Interviewer: How does a nanobody grip a site where greasy helical side chains sit among charged ones, beside a strand whose backbone offers hydrogen bonds? That is the problem posed by a DUF4440 domain-containing protein from Streptomycetaceae.

The target sequence is: MRDDGDGGVGAMAEASAVDTHDGREVVGADLAFFDALVRADGDALDRLLAADFVLVDVMAGSVIPKADLVPLIASRRLEFEAIGADGEEPTVRFFDTTAIVIGRTRMSGRFEGEAFTSRSRYTHVFVTDPAGHAGGWTLVNAQGTRLE

The starting nanobody is: QVQLQESGGGLVQAGGSLRLSCAASGNTSSINAFGWYRQAPGKERELVASIAVADITNYADSVKGRFTISRDNAKNTVYLQMNSLKPEDTAVYYCAASSGYEIRRNLDDPSSYAYWGQGTQVTVSS

Co-folded model of the target and the binder:
């Protein structure tokens, strides 16, 4: 449930954790997504990502569907050695059954053997079941903007 | 911030068993993984066992088949069941926890853990 009757911007700044959706659950799902990337856990990714999930790649802006991303991670053709919050906790905004997470990452890893590091500000969009079943926030969209 | 408190150490005869517990308090929702480390006199601290978010476990070769790591998320507690103890298992045992805000692949590396307990002594007599 959203508490957004008046002054949504002000409520967003002060009370991001006061509605019926617990911001900690969404942040937990977001952290689980990063953990699945680092552990190359394809089964976890399959559970966390919607069937029509897309990622907008921070490097080239390519749109990468779930069907392409999960095998890249599970086969370790794209590997992450570390993913951190880059000194900031993420923020969460709720819109009914949708949550928008904005955060920062510092990532290191290898793509087809080539080492990389990257800092980005990201937006992750999560949805939950409108019927209110206990459980998961599912990631439907991820996009990052590269920081220097 | 997270605080970790170990318990269950002590003196035990070779072949015996002990169960270590590590209770986490504070911002426990940020914990991503737990590890048990041990340090014997004159030796480097070494990983004994780790348990990640999906309950994926890993064990040092020297304890496989004898030790079991487990967690109770409702109690924010991780356990180390130690069976068939040997004098070589004598050490101070430390609980460690990683942050989901600083995820690292290698849970064998102590630098992957943001939080550490004070340690509990395990002594195995022959």
């Amino acid at each position: 449930m959203r508490d957004d009757g008046d002054g949504g911007v002000g409520a967003m700044a002060e009370a991001s954790a006061v509605d019926t959706h617990d911001g900690r659950e969404v942040v937990g799902a977001d952290l689980a997504f990063f953990d699945a990337l680092v552990r190359a856990d394809g089964d976890a990714l399959d559970r966390l990502l919607a069937a029509d999930f897309v990622l907008v790649d921070v490097m080239a802006g390519s749109v990468i569907p779930k069907a392409d991303l999960v095998p890249l991670i599970a086969s370790r053709r794209l590997e992450f050695e570390a993913i951190g919050a880059d000194g900031e906790e993420p923020t969460v905004r709720f819109f009914d059954t949708t949550a928008i997470v904005i955060g920062r990452t510092r990532m290191s890893g290898r793509f087809e053997g080539e080492a990389f590091t990257s800092r980005s500000r990201y937006t992750h969009v999560f949805v939950t079941d409108p019927a209110g079943h206990a459980g998961g926030w599912t990631l439907v969209n991820a996009q990052g903007t590269r920081l220097e | 911030q997270v605080q970790l408190q170990e318990s269950g150490g002590g003196l035990v005869q070779a072949g015996g068993s002990l169960r270590l517990s590590c209770a986490a308090s504070g911002n426990t929702s940020s914990i991503n993984a737990f590890g048990w480390y041990r340090q014997a006199p004159g030796k480097e601290r070494e990983l004994v066992a780790s348990i990640a978010v999906a309950d994926i476990t890993n064990y040092a070769d020297s304890v496989k088949g004898r030790f079991t790591i487990s967690r109770d998320n409702a109690k924010n507690t991780v356990y180390l069941q130690m069976n068939s103890l040997k004098p070589e298992d004598t050490a101070v045992y430390y609980c460690a926890a990683s942050s989901g805000y600083e995820i690292r692949r290698n849970l064998d590396d102590p630098s992957s853990y943001a939080y550490w307990g004070q340690g509990t002594q395990v002594t195995v007599s022959s």

Designer: It has to cover nonpolar surface without leaving buried polar groups unpartnered. Every structure and binding change here is computed from modelled interfaces, not measured. Substitutions are always in the nanobody, and numbering runs sequentially along each chain.

Interviewer: Does asparagine 32 to valine, with tyrosine 101 to asparagine, give the target a stronger partner than the starting design?

Designer: No, a far weaker one is predicted. Asn32, in CDR1, hydrogen-bonds to target Asp35. Tyr101, in CDR3, rests against target Val27, Leu31, Ala85 and Pro90, and pairs backbones with Ala85. The variant has no reliable placement, so its contacts are unknown.

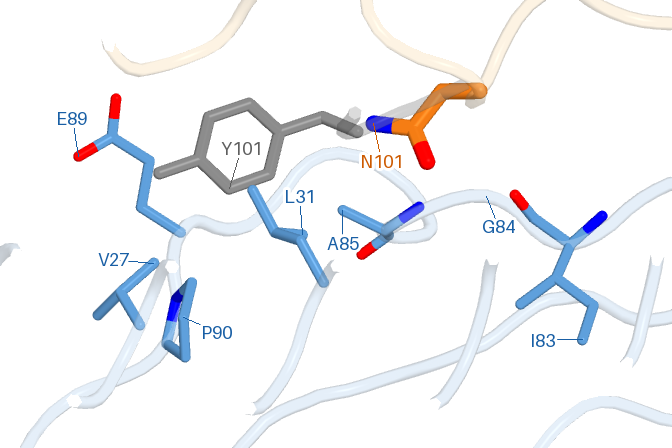
Tyrosine 101 to asparagine, overlaid on the earlier pose near Val27, Leu31, Ala85 and Pro90, with the old side chain gray, the new one orange and target residues blue. Throughout, dashed lines are the polar contacts of just the one model drawn; the text goes by what most predictions agree on, which may be fewer bonds.

Interviewer: Is binding diminished with asparagine 32 to tyrosine and arginine 104 to leucine?

Designer: Yes, greatly in the prediction, and the pose is uncertain. Tyrosine puts a bulky ring where Asn32 meets target Asp35. Arg104, in CDR3, bonds to target Arg39 through its backbone, which leucine also has, so that contact doesn't explain the loss.

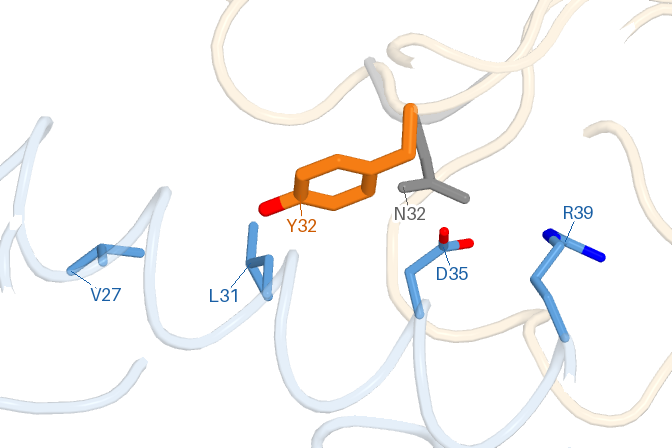
Asparagine 32 to tyrosine, overlaid on the earlier pose near target Leu31, Asp35 and Arg39.

Interviewer: Which better describes aspartate 55 to glycine with tyrosine 101 to aspartate: a stronger binder or a weaker one?

Designer: A much weaker predicted binder, without a dependable pose. Asp55, in CDR2, has no steady contact to lose. Replacing Tyr101's ring with a charge plausibly suits the target's nonpolar patch poorly.

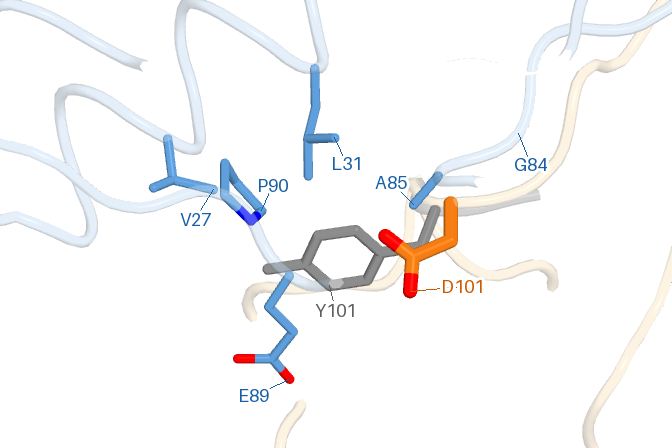
Tyrosine 101 to aspartate, overlaid on the earlier pose near target Val27, Leu31 and Pro90.

Interviewer: Could you check whether valine 53 to isoleucine with tyrosine 101 to asparagine makes a stronger partner?

Designer: It makes a far weaker one in the model, which cannot place it with confidence. Val53, in CDR2, leans on target Asp35, and isoleucine adds just one carbon. Losing the ring at 101 is the bigger chemical change, though it isn't isolated.

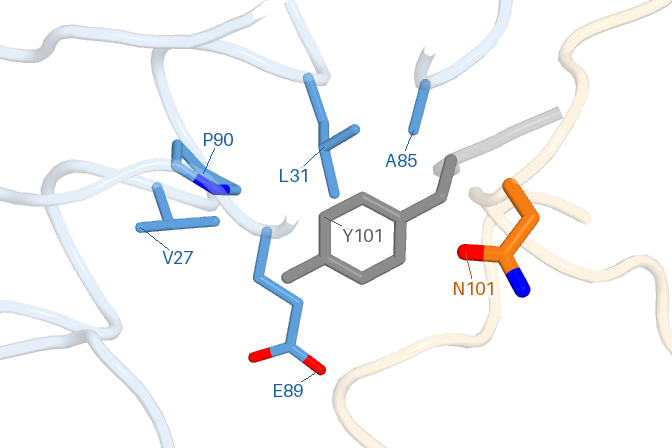
Tyrosine 101 to asparagine, with target Val27, Leu31, Ala85 and Pro90.

Interviewer: Does binding diminish with isoleucine 103 to threonine and leucine 107 to methionine?

Designer: Yes, predicted binding drops sharply, with no settled pose. In CDR3, Ile103 nestles against target Phe34, Asp35 and Val38 and pairs backbones with Ile83, while Leu107 lies against target Arg39. Threonine may be too small and polar for Ile103's largely greasy seat.

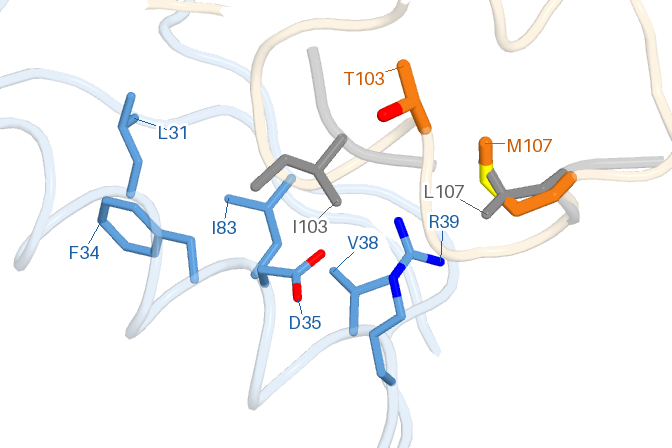
Isoleucine 103 to threonine and leucine 107 to methionine, overlaid on the earlier pose near target Phe34, Val38 and Arg39.

Interviewer: Is the variant with glycine 100 to histidine and leucine 107 to valine stronger or weaker?

Designer: Far weaker by computation, and its placement is unclear. Gly100 only grazes target Leu31. Histidine might crowd that spot or restrict CDR3's backbone, and valine has less reach toward target Arg39.

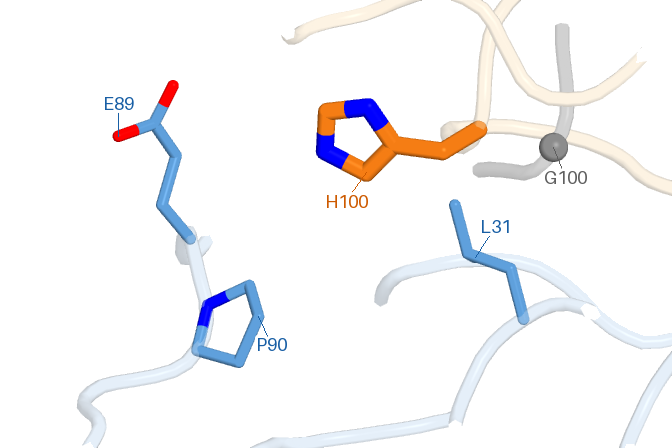
Glycine 100 to histidine, with target Leu31, Glu89 and Pro90.

Interviewer: Does glycine 100 to glutamine with tyrosine 101 to glutamate give a stronger partner?

Designer: No, a much weaker one is expected, again without a trustworthy pose. Glutamine adds bulk near target Leu31, and glutamate brings a charge to the nonpolar patch, close to the target's own acidic Glu89. Either could be responsible.

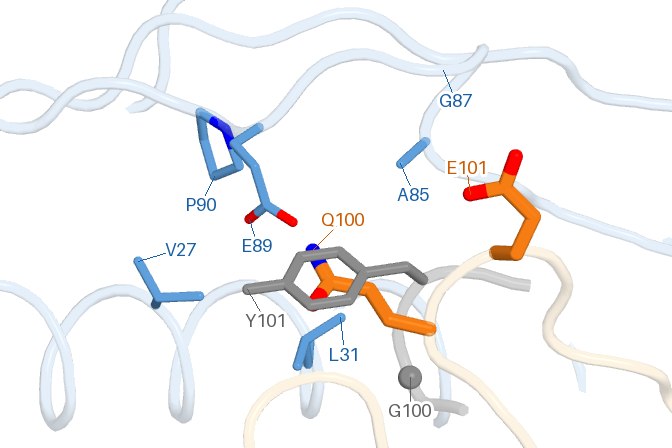
Tyrosine 101 to glutamate and glycine 100 to glutamine, with target Leu31, Glu89 and Pro90.

Interviewer: Is binding diminished with arginine 105 to valine and leucine 107 to glutamate?

Designer: Yes, heavily in the model, leaving the pose unresolved. Arg105, in CDR3, forms a salt bridge with target Glu79, bonds to the backbones of Val38 and Phe80, and pairs backbones with Glu81. Valine cannot supply those side-chain bonds, and glutamate makes Leu107's contact point acidic. The starting design remains the running best.

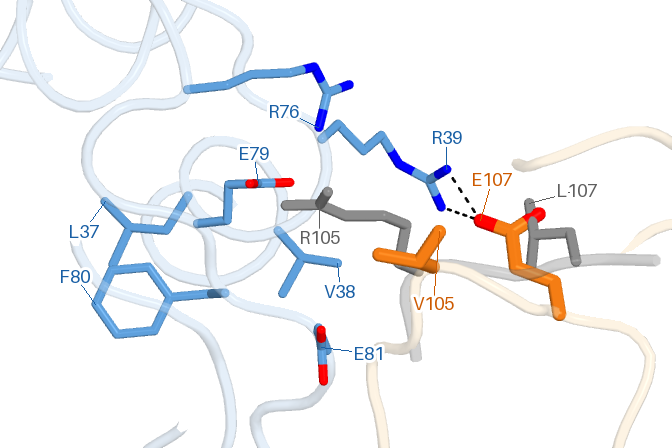
Arginine 105 to valine and leucine 107 to glutamate, with target Val38, Arg39, Glu79 and Glu81.

Interviewer: Which describes serine 30 to tyrosine with serine 98 to glutamine: stronger or weaker?

Designer: A far stronger predicted binder, and the new running best. Neither serine has a steady contact. Tyr30, in CDR1, now covers Val27, Gly28 and Leu31 on the target helix, and Gln98, in CDR3, hydrogen-bonds to target Arg39. Together they seem to outweigh the loss of Arg39's contacts with nanobody Arg104, Arg105 and Leu107.

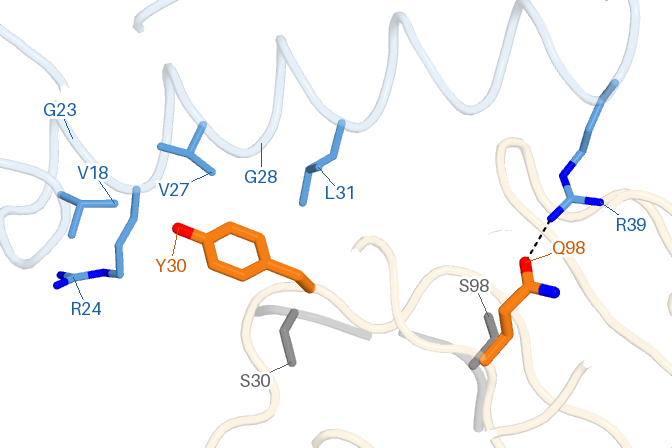
Serine 30 to tyrosine and serine 98 to glutamine, with target Val27, Gly28, Leu31 and Arg39.

Interviewer: On that background, does asparagine 32 to valine with tyrosine 101 to asparagine make a stronger partner?

Designer: No, a roughly equivalent one is predicted, so neither is kept. Val32 gives up the hydrogen bond and only brushes target Leu31, Asp35 and Arg39. Asn101 loses the ring's packing but keeps the backbone bond to target Ala85. This pair is so costly in the first round that the added contacts at 30 and 98 may be cushioning it here.

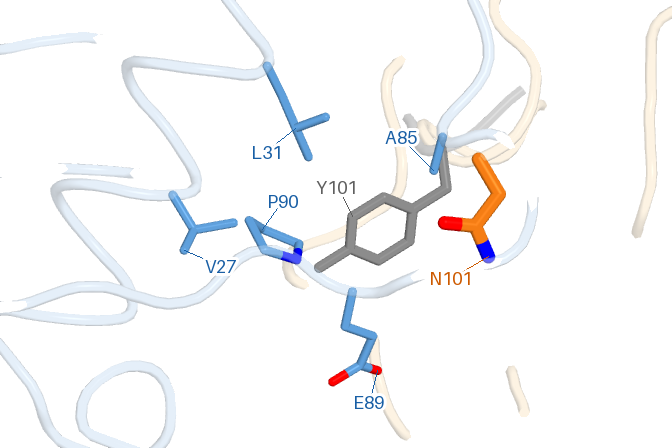
Tyrosine 101 to asparagine, with target Leu31, Ala85, Glu89 and Pro90.

Interviewer: Is binding diminished if valine 53 to isoleucine accompanies tyrosine 101 to asparagine?

Designer: Yes, the model shows it diminished. Ile53 reaches target Leu31, Ala32 and Asp35, where valine just skims Asp35. That apparently fails to compensate for Asn101 retaining only its backbone bond.

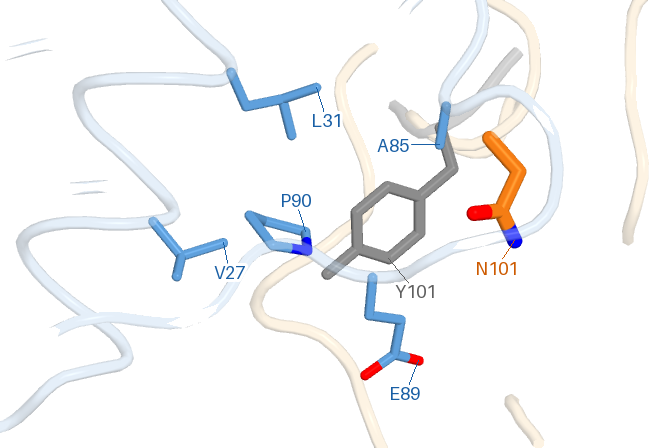
Tyrosine 101 to asparagine, with target Val27, Leu31, Ala85 and Pro90.

Interviewer: And serine 29 to aspartate with tyrosine 101 to asparagine: stronger or weaker?

Designer: Far weaker, as computed. Asp29, in CDR1, sits more firmly against target Arg24 than serine does, but the ring's contacts vanish and the pose shifts. Tyr30 gains contact with target Ala85 and Glu89, while Gln98 loses target Arg39 and Ile103 leaves target Phe34 and Asp35.

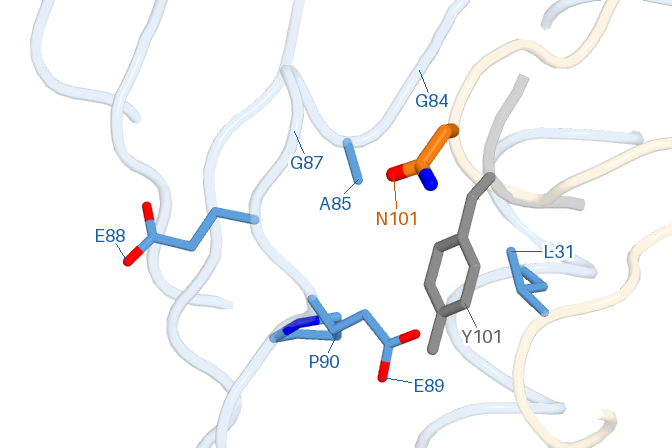
Tyrosine 101 to asparagine, with target Leu31, Ala85, Glu89 and Pro90.

Interviewer: Could tyrosine 101 to phenylalanine with isoleucine 103 to asparagine give a stronger partner?

Designer: No, the prediction is much weaker, with no credible pose. Phenylalanine preserves the ring, so I suspect the polar asparagine beside target Phe34 and Val38. That would agree with the threonine round, though neither isolates position 103.

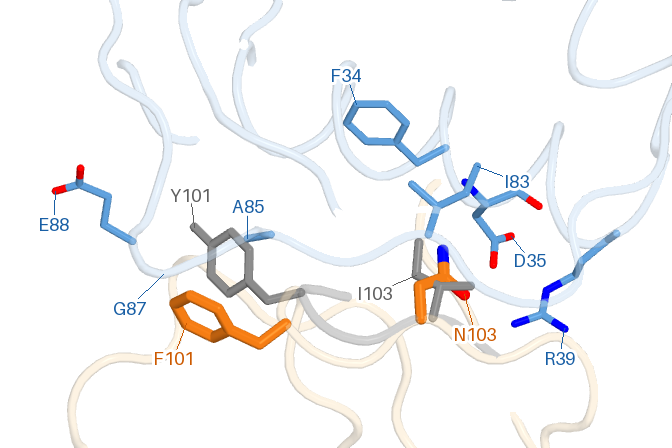
Tyrosine 101 to phenylalanine and isoleucine 103 to asparagine, with target Phe34, Asp35, Ile83 and Ala85.

Interviewer: Does tyrosine 30 to arginine with valine 53 to isoleucine diminish binding?

Designer: Yes, predicted binding falls. Arg30 keeps target Val27 and gains a salt bridge with Glu89, but abandons Gly28 and Leu31. Ile53 reaches target Leu31 and Asp35, while Tyr101 loses target Leu31 and Pro90. The new charge pair seems a poor trade for aromatic cover.

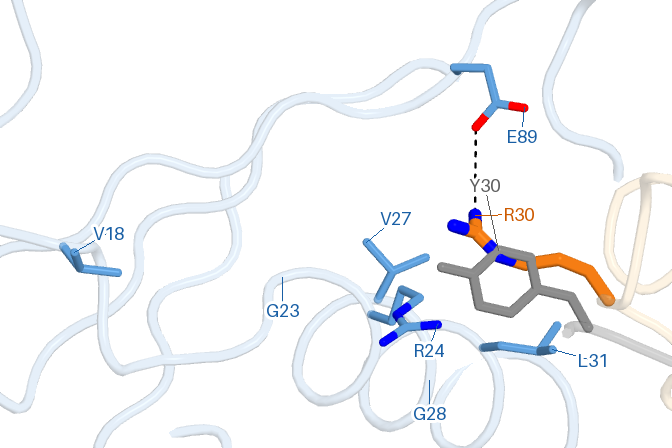
Tyrosine 30 to arginine, with target Val27, Gly28, Leu31 and Glu89.

Interviewer: Which fits serine 29 to aspartate with asparagine 32 to valine: stronger or weaker?

Designer: Stronger in the prediction, and both carry forward as the running best. Val32 rests on target Asp35 without asparagine's hydrogen bond, and Arg104 regains its backbone bond to target Arg39. Asp29, like serine, only just reaches target Arg24. Their opposite charges may help, but the contacts don't clearly explain the gain.

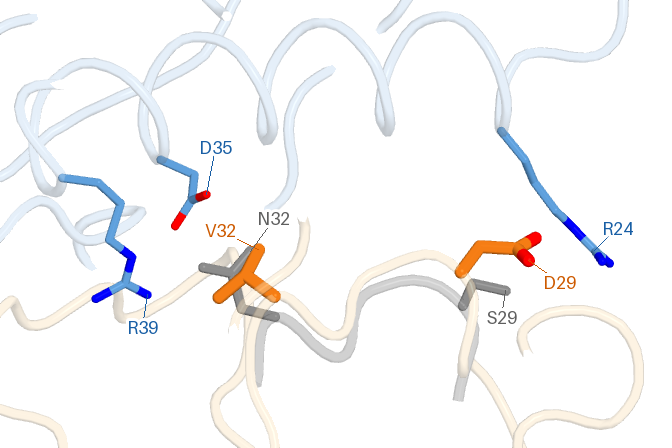
Asparagine 32 to valine and serine 29 to aspartate, with target Arg24, Asp35 and Arg39.

Interviewer: Does tyrosine 30 to asparagine with arginine 105 to lysine give a stronger partner than the running best?

Designer: No, a weaker one is modelled. Asn30 merely grazes target Leu31, where tyrosine covers both it and Val27. Lys105 keeps the salt bridge to target Glu79 and adds one to Glu81, so the missing ring is the likelier cause.

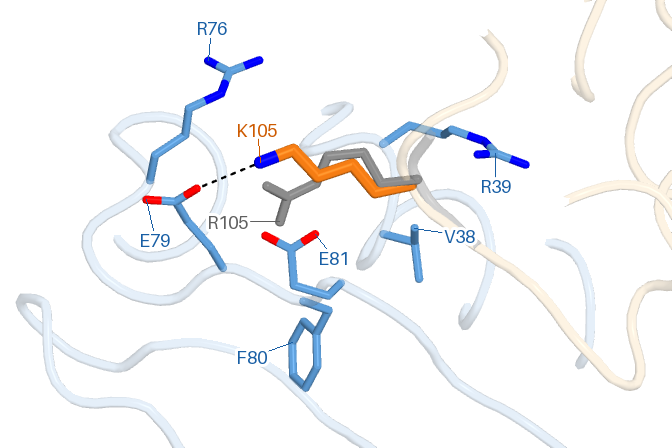
Arginine 105 to lysine, with target Val38, Arg76, Glu79 and Glu81.

Interviewer: Is binding diminished with tyrosine 101 to glutamine and leucine 107 to isoleucine?

Designer: Yes, by a large predicted margin. Position 107 stays in faint contact with target Arg39. Gln101 keeps the backbone bond but loses the packing against target Val27, Leu31, Ala85, Glu89 and Pro90, which probably explains the drop.

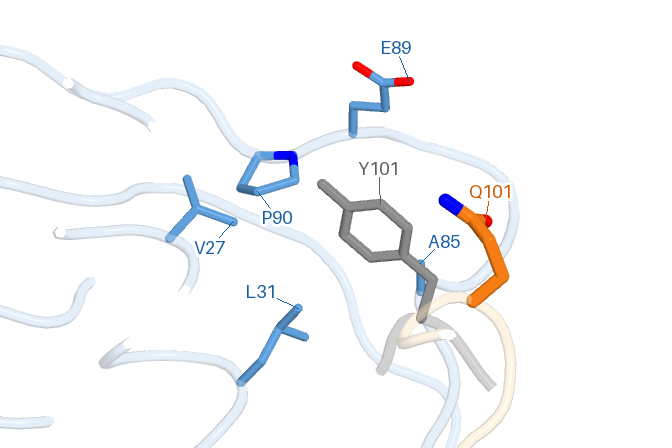
Tyrosine 101 to glutamine, with target Val27, Leu31, Ala85, Glu89 and Pro90.

Interviewer: Is valine 53 to isoleucine with isoleucine 56 to threonine stronger or weaker?

Designer: Neither; it is predicted to bind about equivalently, and isn't kept. Ile53 settles against target Ala32 and Asp35. Thr56, in CDR2, hydrogen-bonds to target Asp41, where isoleucine has no steady contact. These extra contacts bring no clear benefit.

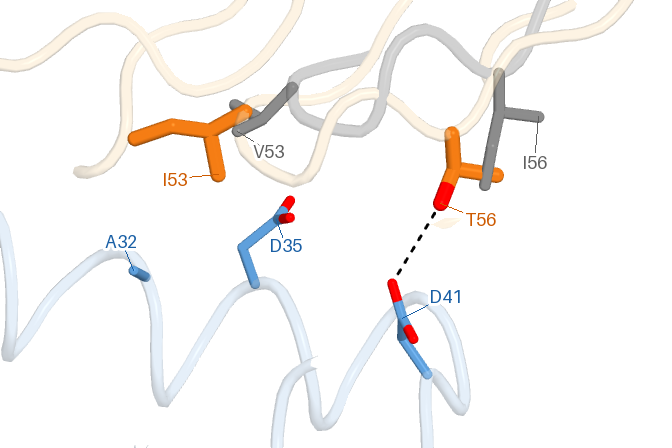
Valine 53 to isoleucine and isoleucine 56 to threonine, with target Ala32, Asp35 and Asp41.

Interviewer: Which design is best overall?

Designer: The one carrying Asp29, Tyr30, Val32 and Gln98. It has a confidently modelled interface and is predicted to bind far better than the start.

Its sequence is: QVQLQESGGGLVQAGGSLRLSCAASGNTDYIVAFGWYRQAPGKERELVASIAVADITNYADSVKGRFTISRDNAKNTVYLQMNSLKPEDTAVYYCAAQSGYEIRRNLDDPSSYAYWGQGTQVTVSS

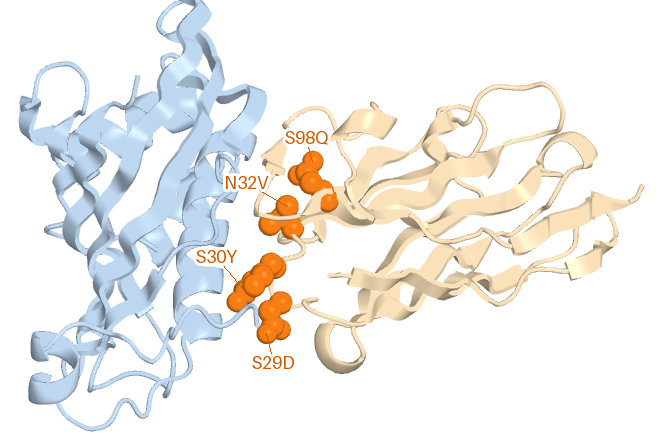
The final complex, with the target pale blue, the nanobody pale orange and side chains that differ from the start as orange spheres.

Interviewer: What does this target want from a binder?

Designer: The predictions favor aromatic rings at 30 and 101, covering the surface around target Val27 and Leu31, and a nonpolar Ile103 against target Phe34 and Val38. CDR3's backbone pairs with target Glu81, Ile83 and Ala85. Polar partners surround that core: Gln98 for target Arg39, Glu102 for target Arg106, and a long positive side chain at 105 for target Glu79. Asp29 and Val32 are favored together, with both rings present.

Because substitutions come in pairs, individual credit remains an inference. Still, the predictions argue against polar replacements at 30 or 103 and bulk at 100. They also discourage giving up the ring at 101, which at best breaks even.